# Antibody variants against a colicin D immunity protein domain

The target was a colicin D immunity protein domain-containing protein from Pseudomonadota.

Target sequence: MSSIEWLEPYILLVTQFVVGEVTAGQFEASYMDMFKNESREIPDDIYDVLNDLFSDVDAYCGDPDLRGDEDLDELTLLSRAKEALRKLT

Starting antibody Fv, with VH and VL each numbered sequentially: VH: EVQLVQSGAEVKKPGESLKISCKGSGYTFIFAAIGWVRQMPGKGLEWMGLIIPISSKTEYSPSFQGQVTISADKSITTAYLQWSSLKASDTAMYYCARMGFLVNPYLDSWGQGTLVTVSS VL: DIVMTQTPLSSPVTLGQPASISCRSSQSLVDVDGETQLSWLQQRPGQPPRLLIYEVSNRASGVPDRFSGSGAGTDFTLKISRVEAEDVGVYYCMQSLQRPSTFGGGTKVEIK

A model of the two together, with the target as the first chain:
Amino acid sequence: MSSIEWLEPYILLVTQFVVGEVTAGQFEASYMDMFKNESREIPDDIYDVLNDLFSDVDAYCGDPDLRGDEDLDELTLLSRAKEALRKLT
Amino acid sequence: EVQLVQSGAEVKKPGESLKISCKGSGYTFIFAAIGWVRQMPGKGLEWMGLIIPISSKTEYSPSFQGQVTISADKSITTAYLQWSSLKASDTAMYYCARMGFLVNPYLDSWGQGTLVTVSS
Amino acid sequence: DIVMTQTPLSSPVTLGQPASISCRSSQSLVDVDGETQLSWLQQRPGQPPRLLIYEVSNRASGVPDRFSGSGAGTDFTLKISRVEAEDVGVYYCMQSLQRPSTFGGGTKVEIK
Repeated sequence: MSSIEWLEPYILLVTQFVVGEVTAGQFEASYMDMFKNESREIPDDIYDVLNDLFSDVDAYCGDPDLRGDEDLDELTLLSRAKEALRKLT
Repeated sequence: EVQLVQSGAEVKKPGESLKISCKGSGYTFIFAAIGWVRQMPGKGLEWMGLIIPISSKTEYSPSFQGQVTISADKSITTAYLQWSSLKASDTAMYYCARMGFLVNPYLDSWGQGTLVTVSS
Repeated sequence: DIVMTQTPLSSPVTLGQPASISCRSSQSLVDVDGETQLSWLQQRPGQPPRLLIYEVSNRASGVPDRFSGSGAGTDFTLKISRVEAEDVGVYYCMQSLQRPSTFGGGTKVEIK
């Protein structure tokens, strides 16, 4: 895949979260920054996966006292990150 | 079509160094992990550890931490297992195996094995 | 580390008869997605291991349907409905829920 170079930073970050190298909070901050600053033209099928994960990250709330019914906890975010990794790899 | 091809058998003496290789093909190397498994003569399988090539992260089973080094070269889709000083007790068959997807950690493709014989 | 215990150590079986191999884990193998990270490997004499079953009951590509996996929690079973000569070898269960991954001790299947 000659166009994988733009995808590699996302795969790396998601992998680091899934294997426990970064916390959910660190993952949230880094993913939001990376995706919000994305300016390249990404194929639609890949973009859809990254955007779905962005929505999940945006819905994550690490504080159980502040978490609403529509928010994700850490375990659900981990599950969504694993799903994204399956689709991208 | 997924293939893991390992370097050939080795006959060594105690104290010598060794680096054996496992070259992957037929898949995107950085999208999977490579594990190493030891099988001592007449014995079962032992998990040694793995490498995740995209991040270069390595993990070792406690019995092997500090005993071997696992590495990879993404540019030639190759993982390595190496010893700085072999012992006679390192005599075994060594397999590499691919985890199909990093999040689906089962060993779906296996190398043919590398027999390492260490004797004085 | 999660300890994987296989029984029996050896299973001599009459050709064409069923074989059953048990694997017990020291703790639950269910991950955050609800998937159970238990797989079965076959090692024929003189060959590398190969994947038979993943996630308890899913047959890997090319594995005959006489092989089936079952179980839940900490107790798992591999069954061969009608043992053939090519099924001789050693079978291993493996957990991959918790790092480091760990194998069972192996069960030798042989024709008597």

All structures and binding outcomes described here were predicted by computation, and none was measured.

1. The first variant changed VH phenylalanine 101 to glycine, in CDR-H3, and scored above the starting design. The phenylalanine had rested against target Thr89, whereas the glycine made no lasting contact. Losing a contact does not explain a gain, but removing the ring may have relieved crowding or let the loop settle differently. This variant became the incumbent, the best design so far and the base for further substitutions.

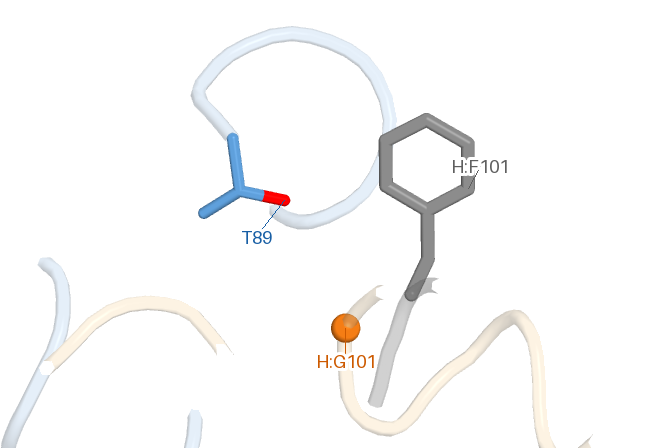
VH phenylalanine 101 to glycine beside target Thr89, with the old side chain in gray, the new residue in orange and the target in blue. These views use one predicted model apiece and draw its polar contacts as dashes; the discussion ignores those that don't recur across predictions.

2. VL glutamate 35 to tyrosine in CDR-L1, together with VL arginine 99 to aspartate in CDR-L3, scored above the incumbent. VL Glu35 had made no stable contact, while the tyrosine grazed target Arg86. VL Asp99 gave up the arginine's faint contact with target Val19, and VH Leu102 lost its packing against target Thr15. An aromatic ring can lie favorably along an arginine, but neither substitution was tested alone, so neither can take the credit. Both were carried forward.

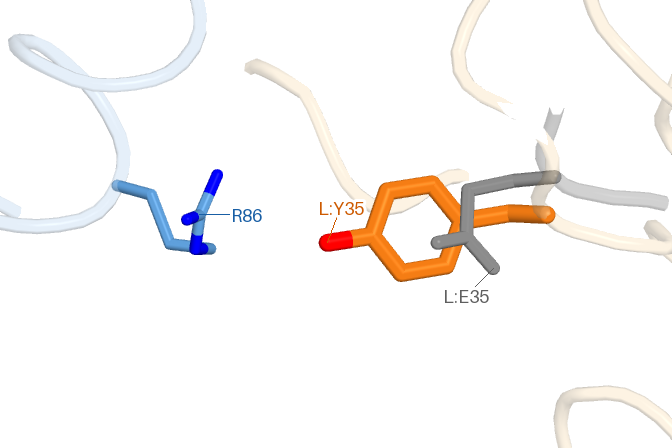
VL glutamate 35 to tyrosine, with target Arg86.

3. Changing VL aspartate 33 to isoleucine, in CDR-L1, gave a variant that scored below the incumbent. The aspartate had formed a hydrogen bond to target Ser79 and a salt bridge with target Lys82; isoleucine could only lean on the serine. A new salt bridge between VL Glu55 and target Arg86 apparently did not make up for these polar interactions, and VL Asp33 stayed.

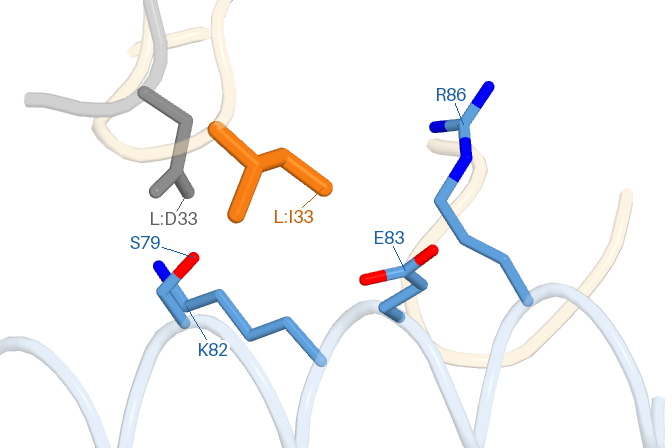
VL aspartate 33 to isoleucine, with target Ser79, Lys82, Glu83 and Arg86.

4. This variant combined VH phenylalanine 31 to tyrosine in CDR-H1 with VH isoleucine 54 to serine in CDR-H2, and scored far below the incumbent. The phenylalanine had nestled among target Ile4, Leu7, Ile11 and Thr89, and the isoleucine against target Glu8, Ile11, Leu12 and Thr15. The variant could not be placed reliably on the target and was dropped. Both substitutions brought hydroxyl groups to a largely nonpolar surface, a plausible cause, though their effects could not be separated here.

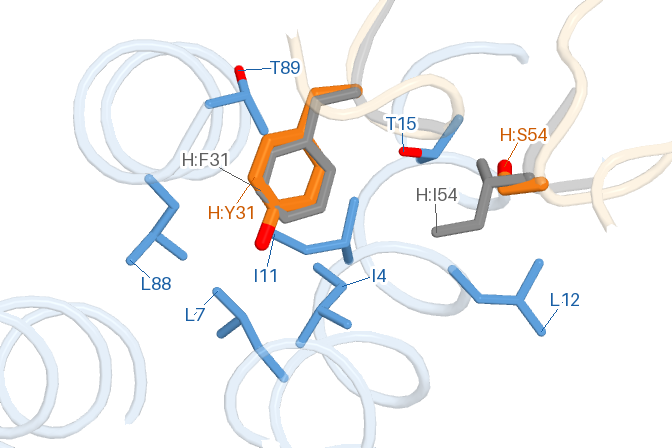
VH phenylalanine 31 to tyrosine and isoleucine 54 to serine, overlaid on the incumbent's pose, with target Ile4, Leu7, Ile11, Leu12, Thr15 and Thr89.

5. With VH isoleucine 30 to phenylalanine in CDR-H1 and VH valine 103 to aspartate in CDR-H3, the design scored far below the incumbent. VH Ile30 had lain against target Ile4 and Glu8, and VH Val103 against target Lys82, Leu85 and Arg86. No dependable binding arrangement emerged. The bulkier ring, the charge introduced near a leucine, or both might have been responsible, and neither was kept.

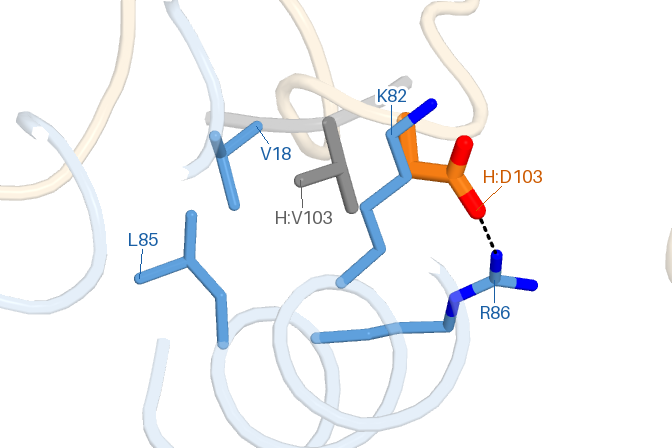
VH valine 103 to aspartate, with target Val18, Lys82, Leu85 and Arg86.

6. VH phenylalanine 31 to proline scored far below the incumbent and was discarded. The ring had spanned target Ile4, Leu7, Ile11 and Thr89, and with proline the antibody's placement became uncertain. Proline has a much shorter reach and restricts the backbone, so it probably sacrificed hydrophobic packing and may also have distorted CDR-H1.

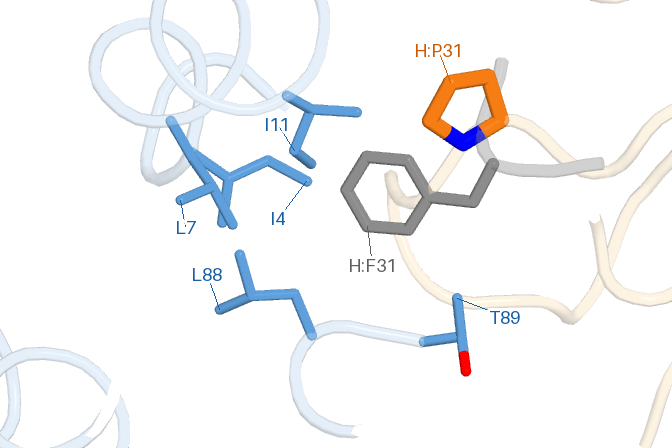
VH phenylalanine 31 to proline, with target Ile4, Leu7, Ile11, Leu88 and Thr89.

7. In CDR-H2, VH isoleucine 52 to serine scored far below the incumbent. The isoleucine had only brushed target Thr15 and Val19, the serine made no persistent contact, and VH Lys57 gained a salt bridge with target Glu21. These contacts do not account for so large a drop. The isoleucine, which was retained, may have supported the shape of the loop or its neighbors.

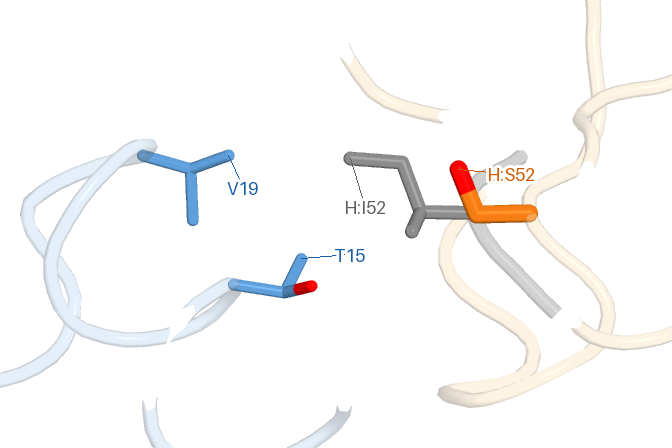
VH isoleucine 52 to serine, with target Thr15 and Val19.

8. A variant pairing VH threonine 28 to serine in CDR-H1 with VH serine 55 to lysine in CDR-H2 scored far below the incumbent. VH Thr28 had packed against target Ile4, while VH Ser55 had lightly touched target Leu12 and Glu21. The new complex was too uncertain for its contacts to be read. Losing threonine's methyl group or adding a long, charged side chain could each have hurt, and the pair was set aside.

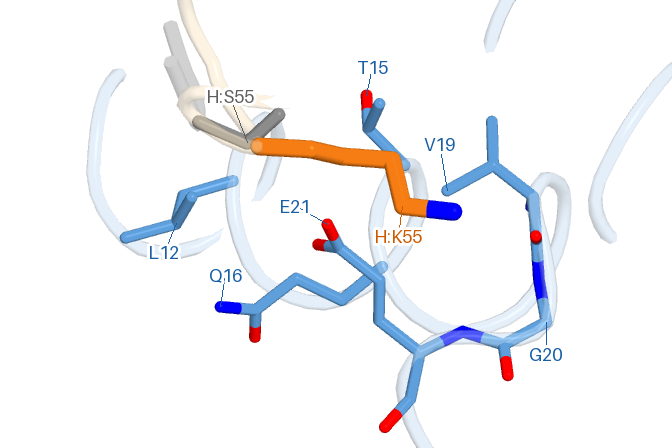
VH serine 55 to lysine, overlaid on the incumbent's pose, with target Leu12, Thr15, Gln16, Val19 and Glu21.

9. VH serine 55 to leucine scored above the incumbent. In place of serine's glancing contacts with target Leu12 and Glu21, leucine settled against target Thr15 and Val19. VH Lys57 stopped packing against that valine, and framework residue VH Lys74 lost its salt bridge with target Glu8. Covering the methyl groups of the threonine and valine with a nonpolar side chain seems to have outweighed those losses. This variant became the incumbent.

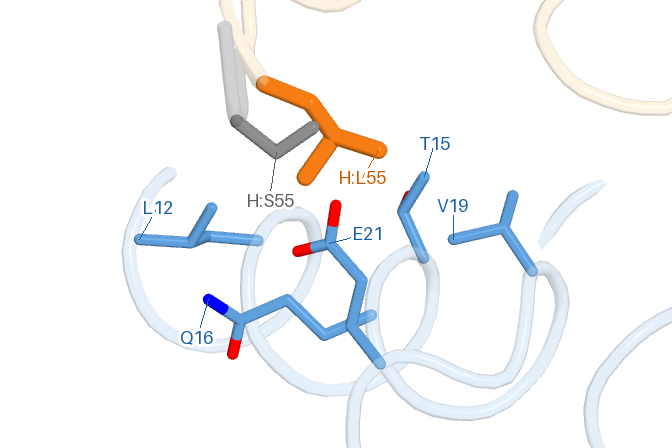
VH serine 55 to leucine, with target Leu12, Thr15, Gln16, Val19 and Glu21.

10. Changing VH glycine 100 to leucine, in CDR-H3, left the design scoring below the incumbent. Glycine had just reached target Thr89, but leucine found no steady partner, and VH Leu102 lost its hold on target Leu85 and Thr89. The added bulk, or the loss of glycine's backbone freedom, probably shifted the loop. The glycine stayed.

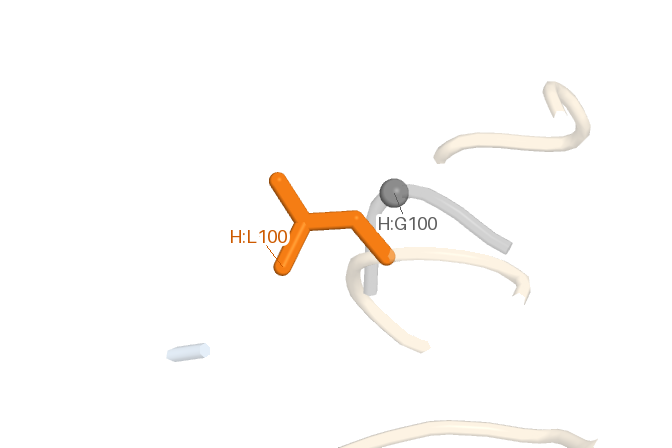
VH glycine 100 to leucine, with no target residue near enough to be drawn.

11. VH lysine 57 to methionine, in CDR-H2, scored about level with the incumbent. Lysine had skimmed target Val19 and Glu21, whereas methionine packed against the valine. Meanwhile VH Phe31 lost contact with target Ile4, as did VH Leu102 with target Thr89. The gain and losses may have canceled, and the substitution was not adopted.

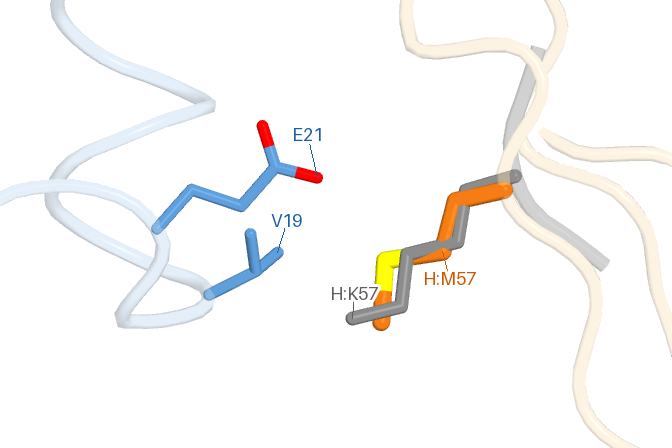
VH lysine 57 to methionine, with target Val19 and Glu21.

12. Tested alone, VH phenylalanine 31 to tyrosine scored below the incumbent. Tyrosine kept the contacts with target Leu7, Ile11 and Thr89 but not Ile4, and VH Leu102 came away from target Thr89. The extra hydroxyl presumably fitted this nonpolar patch less well, and phenylalanine remained. The drop was smaller than in variant 4, suggesting that VH Ser54 had contributed there, although the two were built on different incumbents.

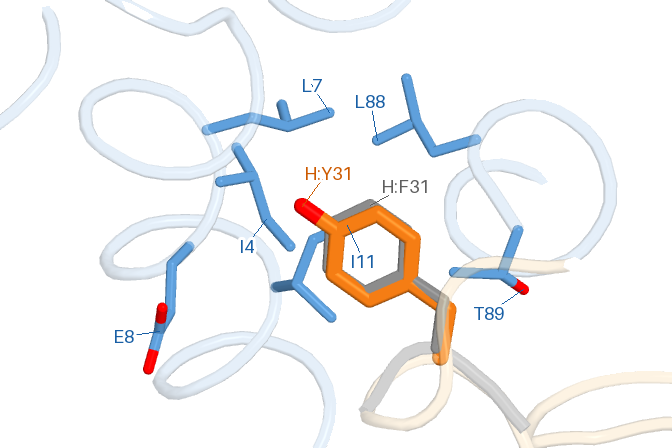
VH phenylalanine 31 to tyrosine, with target Ile4, Leu7, Glu8, Ile11, Leu88 and Thr89.

13. The variant carrying VH leucine 55 to isoleucine scored roughly the same as the incumbent. Both side chains lay against target Thr15 and Val19, and VH Ile54 picked up a contact with that threonine. Aliphatic bulk appeared to matter more here than where the side chain branched. Leucine was kept.

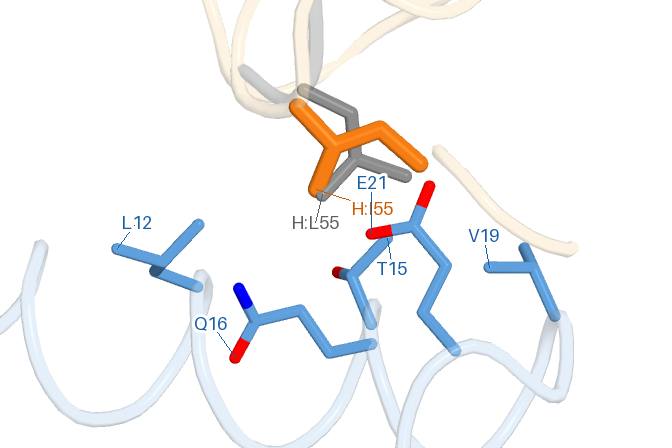
VH leucine 55 to isoleucine, with target Leu12, Thr15, Gln16, Val19 and Glu21.

14. On its own, VH valine 103 to aspartate scored far below the incumbent and was rejected. Valine had packed against target Leu85 and Arg86; aspartate instead lay against target Lys82 and formed a salt bridge with the arginine. Elsewhere, VH Ile54 gained contact with target Thr15, VH Lys74 paired with target Glu8, and VH Leu102 lost target Thr89. The new salt bridges probably could not repay the lost hydrophobic packing and the cost of stripping water from a carboxylate. This substitution could have sufficed for the drop in variant 5, leaving the effect of VH Phe30 unknown.

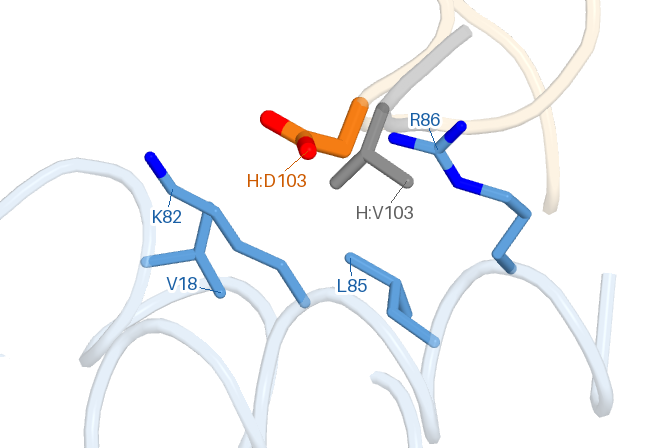
VH valine 103 to aspartate, among target Val18, Lys82, Leu85 and Arg86.

15. Together, VH isoleucine 54 to arginine and VL aspartate 33 to tyrosine scored far below the incumbent. VH Ile54 had sat against target Ile11 and Leu12, while VL Asp33 had hydrogen-bonded to target Ser79 and formed salt bridges with target Lys82 and Arg86. The prediction gave no trustworthy placement for the variant. One substitution put a charge at a hydrophobic patch and the other removed one from a basic patch, so either or both could have been at fault. Neither was carried forward.

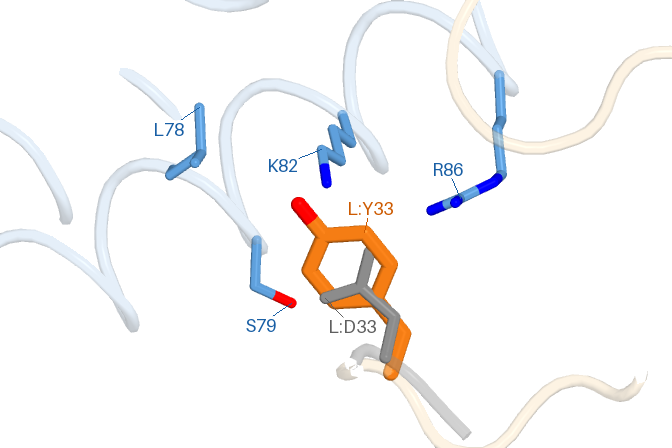
VL aspartate 33 to tyrosine, overlaid on the incumbent's pose, with target Leu78, Ser79, Lys82 and Arg86.

The best design overall was variant 9, which scored far above the start and had a confidently predicted interface. It carried VH serine 55 to leucine, VH phenylalanine 101 to glycine, VL glutamate 35 to tyrosine and VL arginine 99 to aspartate.

Final sequence: VH: EVQLVQSGAEVKKPGESLKISCKGSGYTFIFAAIGWVRQMPGKGLEWMGLIIPILSKTEYSPSFQGQVTISADKSITTAYLQWSSLKASDTAMYYCARMGGLVNPYLDSWGQGTLVTVSS VL: DIVMTQTPLSSPVTLGQPASISCRSSQSLVDVDGYTQLSWLQQRPGQPPRLLIYEVSNRASGVPDRFSGSGAGTDFTLKISRVEAEDVGVYYCMQSLQDPSTFGGGTKVEIK

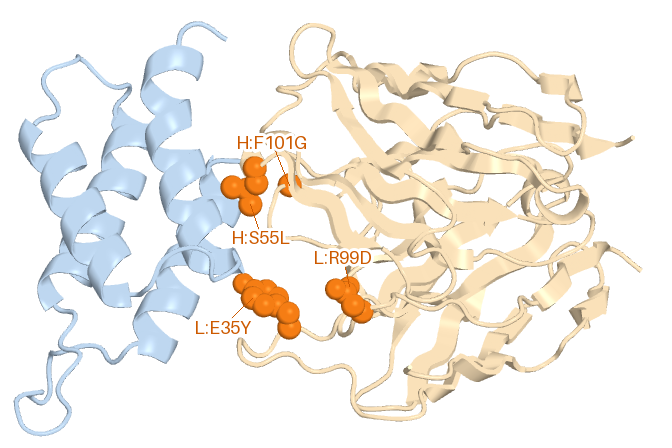
The whole final complex, with the target in pale blue, the antibody in pale orange and the side chains that differ from the start as orange spheres.

Against this target, the predictions favored a mostly hydrophobic VH surface laid across two helical stretches. In CDR-H1, VH Phe31 covered target Ile4, Leu7, Ile11 and Thr89 and was preferred to tyrosine or proline, while VH Thr28 and Ile30 added packing at target Ile4. In CDR-H2, VH Ile54 met target Ile11 and Leu12, and either leucine or isoleucine at VH 55 suited target Thr15 and Val19. VH 57 accepted lysine or methionine. In CDR-H3, VH Leu102 and Val103 gathered around target Leu85, with glycine preferred to the bulky residues tried at VH 100 and 101.

Beside that surface, the predictions favored polar partners from VL. VL Asp33 complemented target Ser79, Lys82 and Arg86. In the final model, VL Tyr35 lay against target Arg86 and hydrogen-bonded to target Glu83, though its contribution was never separated from that of VL Asp99.

The predictions argued against placing aspartate at VH 103, trading the carboxylate at VL 33 for a nonpolar group, or shrinking VH Ile52 to serine, however little it touched the target. They also gave no reason to pursue a new salt bridge at the expense of existing hydrophobic packing.